# A nanobody against an MmcQ/YjbR family protein

The target is a bacterial DNA-binding protein of the MmcQ/YjbR family: MSFSGATEEVQWEDHLLFKVGGKIFVISALDNTAENMMSMKCDPEIFDELVESEGIVPAPYLAKAKWIAVKKNCRLKPAELKALIKTSYNLVFQKLPKRVKTEIQFPS

The starting nanobody is: QVQLVESGGGLVQVGGSLRLSCVVSGSDFDYLDMGWYRQAPGKRREMVADIFDEGITMYAGSVKGRFTISRDNAKKTSYLQMNNVKPEDTGVYYCRLDGLYSYWGQGTQVTVSS

Modelled complex:
């Protein structure tokens, strides 16, 4: 519940998309055979270091936008994964238009 | 308010090409994510292609390698280039915009003939 205004939607047949203000901040594979479990936007300052970690790689086709993919074999603790997800949410939220941010924070 | 007008549909032969356009008015176009969906008779509306976050694209497996989504922010237009079309591509194609709210066009018919 720490993600105000977050919604989820199944798209692309086998992916669950998490959105805030209509913008995607997490892409999750529903297919248990998928090598990449989740993808999310990453803080540019730690991107290069983070993708050197076991089980974390630049997200395919999304690396220029500083998205990472987290694999099943990553060593992230649940709290660390939640923190990366929260960072992705915040990065996407901050780029929303002010009017959209206000509506999410103070819904009518 | 936001209006979406699709165009470019019609009759196309199997293996042929067609380009759909979606012109958007009354919105902050650059903020919105865009997609194309389609609906065949008697079936649910399904995703065809999405373009989001600085031009990142996703495609339904059935169209990957054949269709290309793009956007032109100066013209406030989304495009769906359909190449090597197949009979199963027949249906009504809808432009979708995603922001705080989702917006849909009225659709444009694409019919693939053998």
């Amino acid at each position: 519940m720490s993600f105000s205004g977050a919604t989820e939607e199944v798209q692309w047949e086998d992916h669950l998309l998490f959105k805030v203000g209509g913008k995607i901040f997490v892409i999750s594979a529903l297919d248990n055979t998928a090598e990449n479990m989740m993808s999310m936007k990453c803080d540019p300052e730690i991107f290069d270091e983070l993708v050197e970690s076991e089980g974390i790689v630049p997200a395919p086709y999304l690396a220029k936008a500083k998205w990472i993919a987290v694999k099943k074999n990553c060593r992230l603790k649940p709290a660390e994964l939640k923190a990366l997800i929260k960072t992705s949410y915040n990065l996407v939220f901050q780029k929303l238009p002010k009017r959209v941010k206000t509506e999410i924070q103070f819904p009518s | 308010q936001v209006q979406l007008v699709e165009s470019g549909g019609g009759l196309v032969q199997v293996g042929g090409s067609l380009r759909l356009s979606c012109v958007v008015s009354g919105s902050d176009f650059d903020y919105l994510d865009m997609g194309w969906y389609r609906q065949a008779p008697g079936k649910r509306r399904e995703m065809v292609a999405d373009i989001f976050d600085e031009g990142i694209t996703m495609y339904a497996g059935s169209v990957k390698g054949r269709f290309t989504i793009s956007r032109d922010n100066a013209k406030k237009t989304s495009y769906l280039q359909m190449n090597n079309v197949k009979p199963e591509d027949t249906g009504v194609y809808y432009c979708r915009l995603d922001g705080l709210y989702s917006y849909w066009g009225q659709g444009t018919q694409v019919t693939v003939s053998s």

On the target, the site runs across strands bearing E9, Q11, K19, K23 and I24, loops bearing W12, G21, G22, Y61, L62, L96 and P97, and a helix bearing R99, V100, E103 and I104. Numbering is sequential along each chain, with no antibody scheme. All structures and binding effects here are computed rather than measured, and may be mistaken.

## The CDR2 and CDR3 flanks

The first design combines F52W and L100Q. The nanobody's F52 rests against target W12, I24 and L62, and its L100 against target V100 and E103. Predicted affinity falls, and the model finds no convincing pose. Tryptophan may be too bulky, or glutamine too polar for the helix surface.

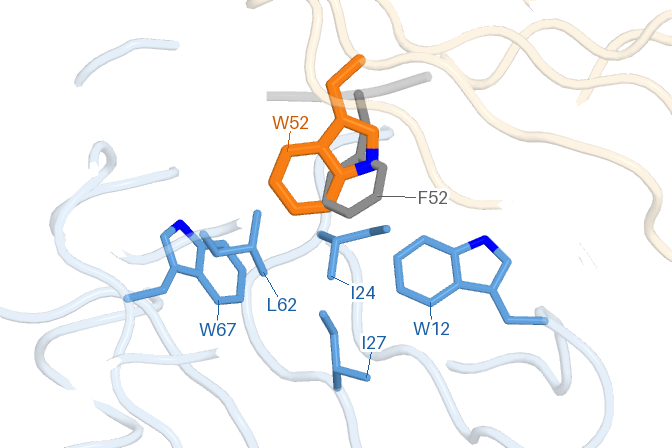
F52W near target W12, I24 and L62, with the old side chain gray, the new one orange and target residues blue. Throughout, dashed lines are the polar contacts of just the one model drawn; the description keeps to bonds found in a majority of the models.

Next, L100I alters the same helix contact, while D53V removes a salt bridge to target K41 and a hydrogen bond to target W67. The pair is predicted to destabilize the complex severely. With no reliable pose, I cannot separate the lost charge from the change in branching.

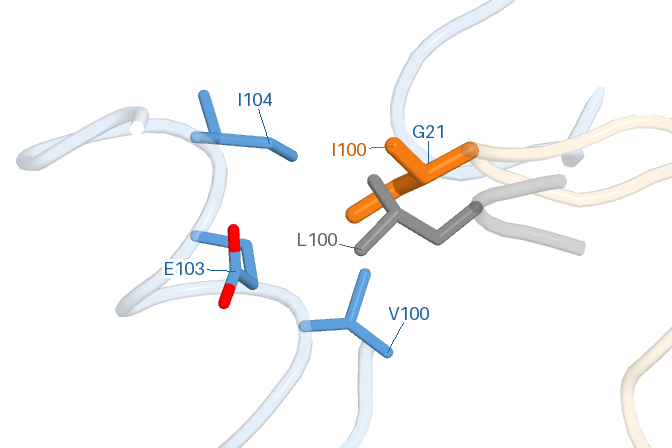
L100I beside target V100, E103 and I104.

## CDR1 and the surface around target K23

L32F enlarges a nanobody residue that only grazes target K23. Predicted affinity is essentially unchanged, and the starting design stays. The ring grazes K23 too, so the extra bulk seems to find little use. Elsewhere, nanobody Y101 gains a hydrogen bond to target E103, G99 loses its backbone bond to target G22, and E46 no longer sits near the like-charged target E13.

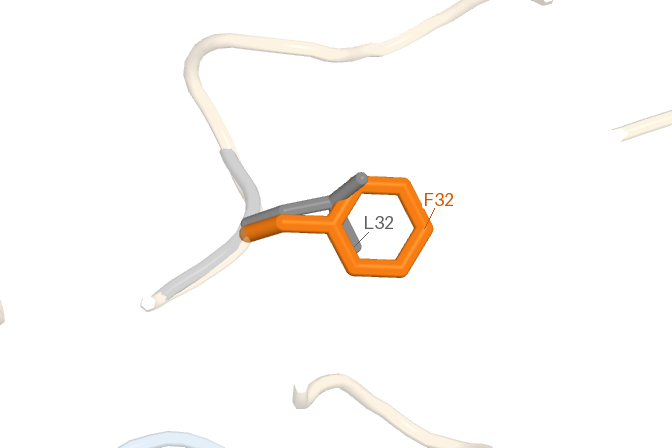
L32F, with no target residue close enough to draw.

L32R puts a positive charge in place of that same peripheral leucine. This design is more likely to bind, by the model, and becomes the best design so far. The arginine lies near target R99, which should be repulsive, so the contacts do not explain the gain.

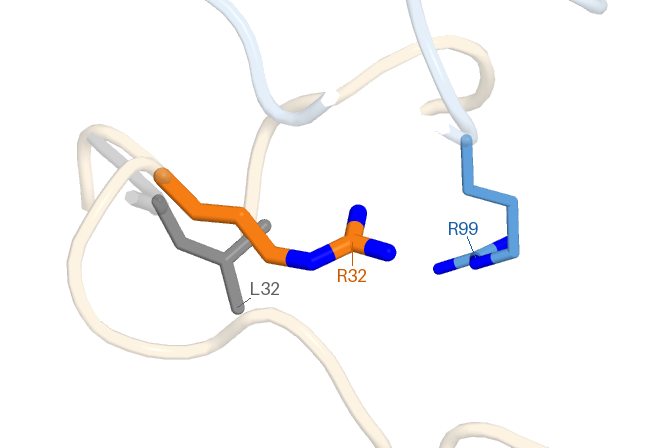
L32R near target R99.

The next design pairs D33Q with G99N. Nanobody D33 packs against target K23 and forms a salt bridge with it, while G99 bonds backbone to backbone with target G22. Predicted affinity drops sharply, and no dependable pose emerges. Glutamine cannot supply the charge, and asparagine may crowd the close backbone approach.

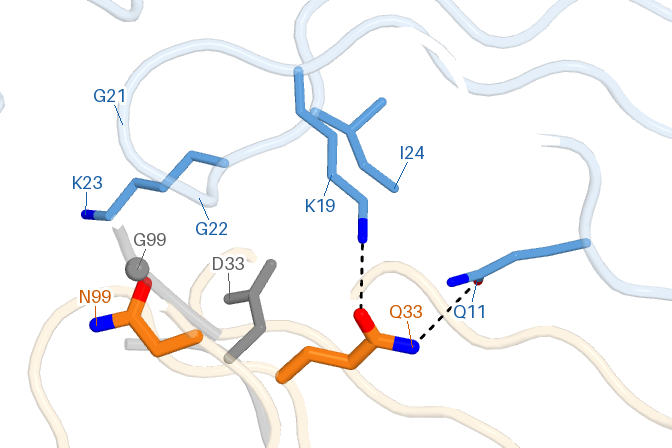
D33Q and G99N around target G22, K23 and I24.

D33L, on its own, replaces the partner of target K23 with a hydrocarbon. It is predicted to impair binding badly, leaving the nanobody without a settled pose. The damage belongs to this one position, probably because leucine leaves the lysine's charge unanswered.

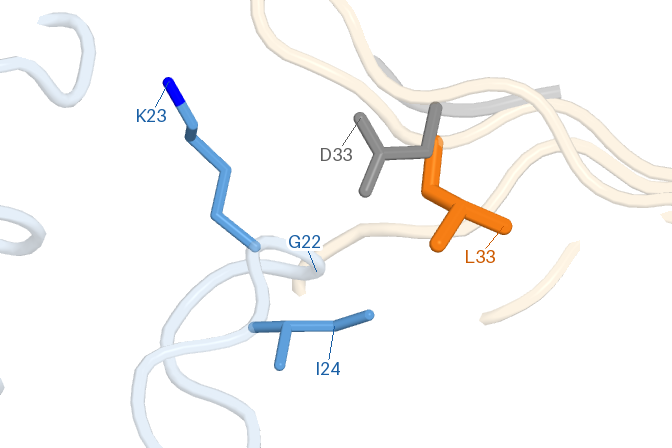
D33L beside target G22, K23 and I24.

## The CDR2 and CDR3 side chains

F52Y adds a hydroxyl to the ring lying on target W12, I24 and L62, and D53G removes the side chain now hydrogen-bonded to target W67. By the model, this design is less likely to bind, and its placement is uncertain. Burying a hydroxyl could be costly, as could loosening the loop with glycine.

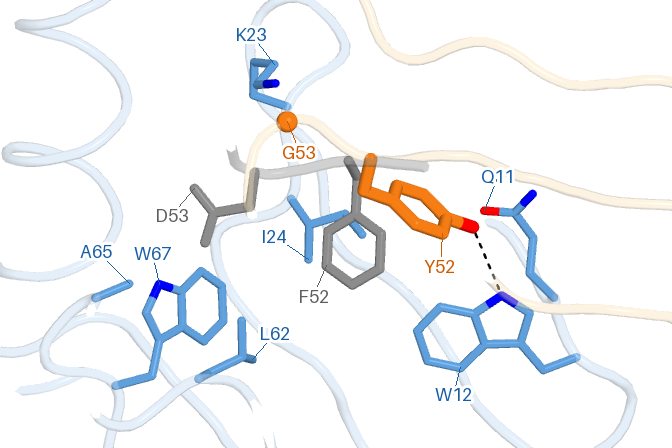
F52Y and D53G near target W12, I24, L62 and W67.

R96N and L100D both fall in CDR3. Nanobody R96 forms a salt bridge with target E9, though it also lies near target K19, and L100 now leans on target E103. Predicted affinity falls steeply, with no trustworthy pose. Plausibly both swaps hurt, since one removes a charge pair and the other brings an acid toward a glutamate.

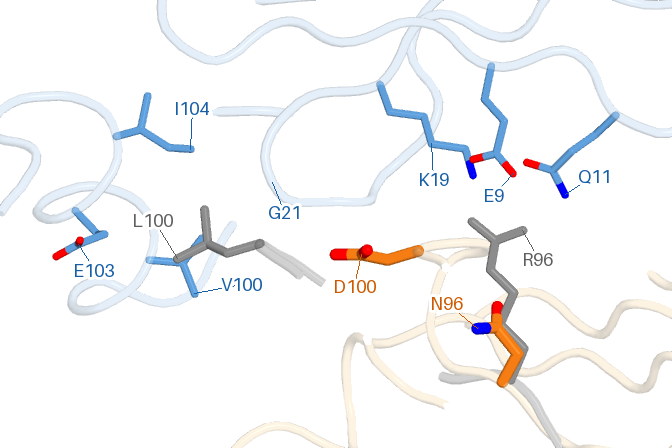
R96N and L100D, laid onto the earlier design's pose, near target E9, K19, V100 and E103.

G99S with L100G adds a side chain where the nanobody backbone meets target G22 and removes the one resting on target E103. The complex is predicted to be strongly destabilized, and the model cannot place the nanobody with confidence. Lost packing or an altered turn could each be responsible.

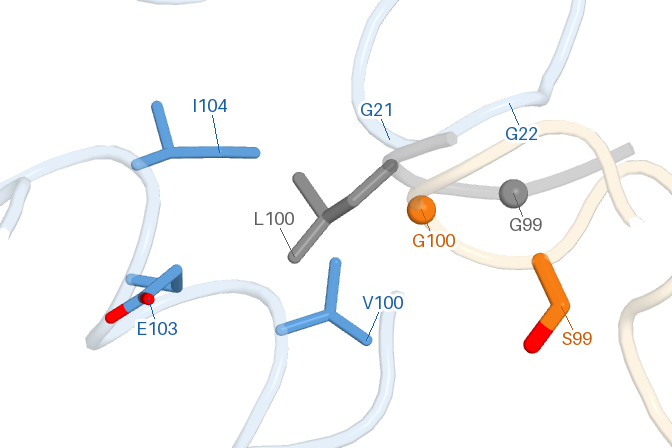
G99S and L100G near target G22, V100 and E103.

Another design joins S27N, at a CDR1 serine that just brushes target R99, to D53R, at the aspartate bonded to target W67. Binding is predicted to be greatly impaired, and no clear pose results. I suspect the arginine, a long cation introduced near target K23, although it is not tested alone.

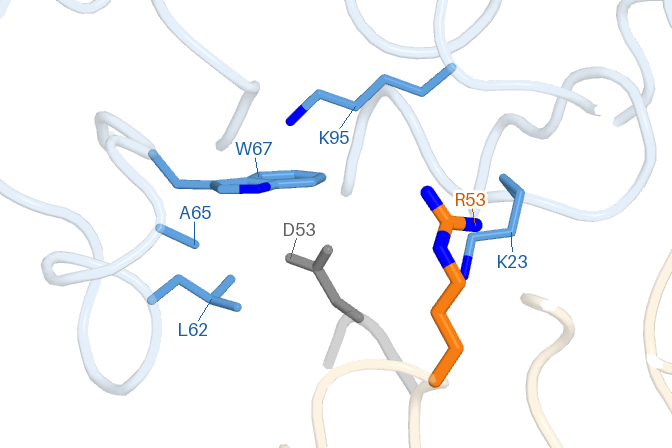
D53R, laid onto the earlier design's pose, near target K23, W67 and K95.

G99N and L100M revisit the nanobody residues touching target G22 and E103. The model rates this design far less likely to bind and offers no firm pose. Methionine is a fairly mild substitute for leucine, which points tentatively to the loss of glycine, though position 99 is never changed alone.

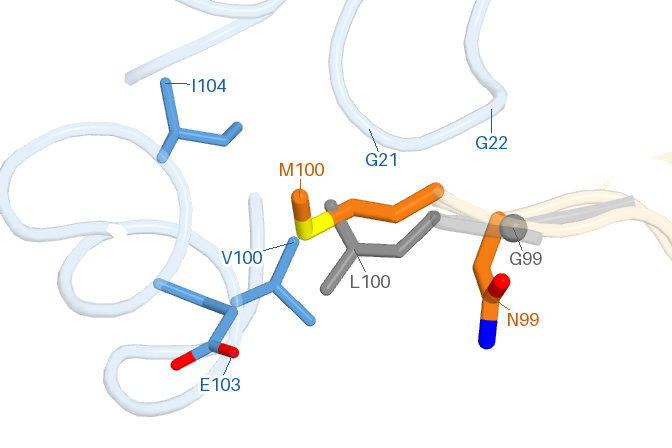
G99N and L100M near target G22, V100 and E103.

## CDR1, CDR2 and the target loops

R32Y removes the nanobody's charge near target R99, and D33S removes its salt bridge to target K23. Predicted affinity falls. The tyrosine only skims target K23 and R99, the serine skims G22 and K23, and nanobody D98 ends up near the like-charged target E9. As with the other swaps at 33, the missing acid is a likely cause, but R32 is lost here too.

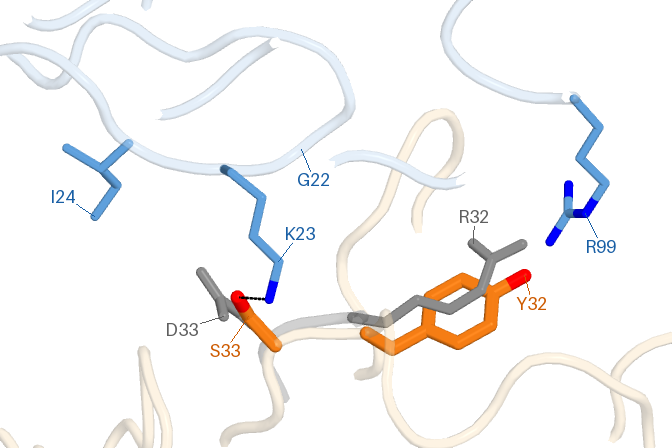
R32Y and D33S near target G22, K23 and R99.

F52L trims the ring that lies on target W12, I24 and L62, while M58I changes another nanobody residue against W12. Together they are predicted to stabilize the complex, and both carry forward alongside R32. I58 keeps the W12 contact, L52 only lightly touches target I24 and L62, and nanobody D53 gains a salt bridge to target K23. Smaller side chains may let CDR2 settle closer to that lysine, but neither swap can be credited alone.

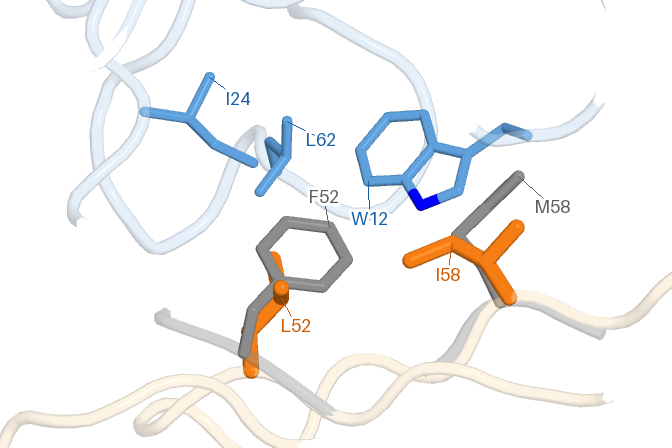
F52L and M58I near target W12, I24 and L62.

Y31V comes together with R96N, which again removes the bridge to target E9. Nanobody Y31 packs against target K23, L96, P97 and V100, hydrogen-bonds to the backbone of G21, and bonds to K23 through its own backbone. A large drop in predicted affinity follows, with no credible pose. Valine has neither the ring's reach nor its hydroxyl, though R96N may share the blame.

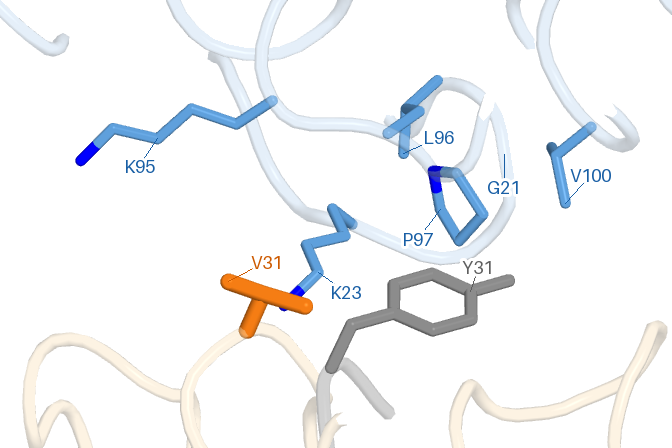
Y31V among target G21, K23, L96, P97 and V100.

D53A takes away CDR2's salt bridge to target K23, and I56V shortens a residue lying on target Y61 and L62. The pair is predicted to improve binding, and both swaps join the best design so far. V56 retains Y61, A53 barely reaches K23, and nanobody E54 now forms a salt bridge with that lysine. The neighboring acid apparently takes over, so the earlier losses involving position 53 need not mean that aspartate is required.

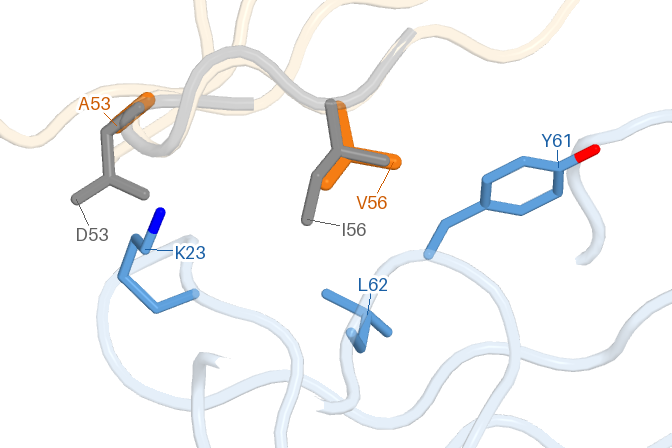
D53A and I56V near target K23, Y61 and L62.

M34V changes a CDR1 residue with no persistent target contact. Predicted affinity declines, and the swap is dropped. Valine makes no lasting contact either, but nanobody D28 loses its packing on target P97, and Y31 its hydrogen bond to target G21. The methionine probably supports the loop's shape from behind.

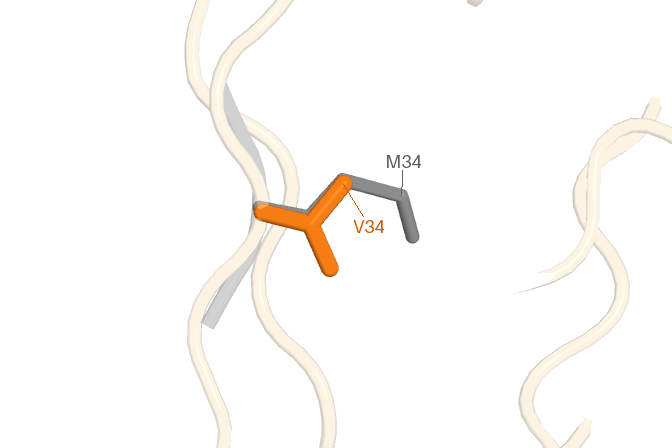
M34V, with no target residue close enough to draw.

## The whole interface

The best design overall carries L32R, F52L, D53A, I56V and M58I. Its predicted affinity is far above that of the start, though the modelled interface is only moderately confident.

Its sequence is: QVQLVESGGGLVQVGGSLRLSCVVSGSDFDYRDMGWYRQAPGKRREMVADILAEGVTIYAGSVKGRFTISRDNAKKTSYLQMNNVKPEDTGVYYCRLDGLYSYWGQGTQVTVSS

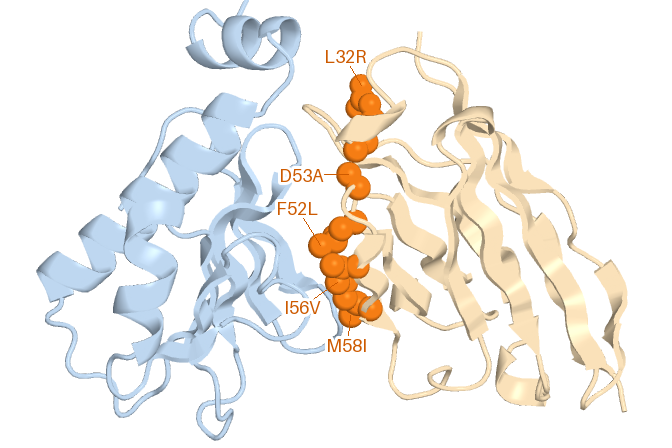
The final complex, with the target pale blue, the nanobody pale orange and side chains that differ from the start as orange spheres.

The predictions favor a binder that answers the target's charges. Target K23 wants acids, here D33 and E54, with D33 the best supported. Nanobody D98 pairs with target K19, R96 with target E9, and D28 with target R99. Arginine is favored at binder position 32, for reasons the contacts leave open.

The favored packing comes from nanobody Y31 against target K23, L96, P97 and V100, with M34 apparently supporting its loop, and from L100 against the target helix. Glycine at binder position 99 seems to suit the backbone approach to target G22. Target W12 is met by nanobody M47 and I58, with D50 hydrogen-bonding to it and to Q11, while compact aliphatic residues at 52, 53 and 56 suit CDR2.

The predictions argue most directly against removing the acid at binder position 33 or putting valine at 34. From paired swaps, and so less certainly, they also discourage larger aromatics at 52, arginine at 53, and replacing Y31, R96, G99 or L100.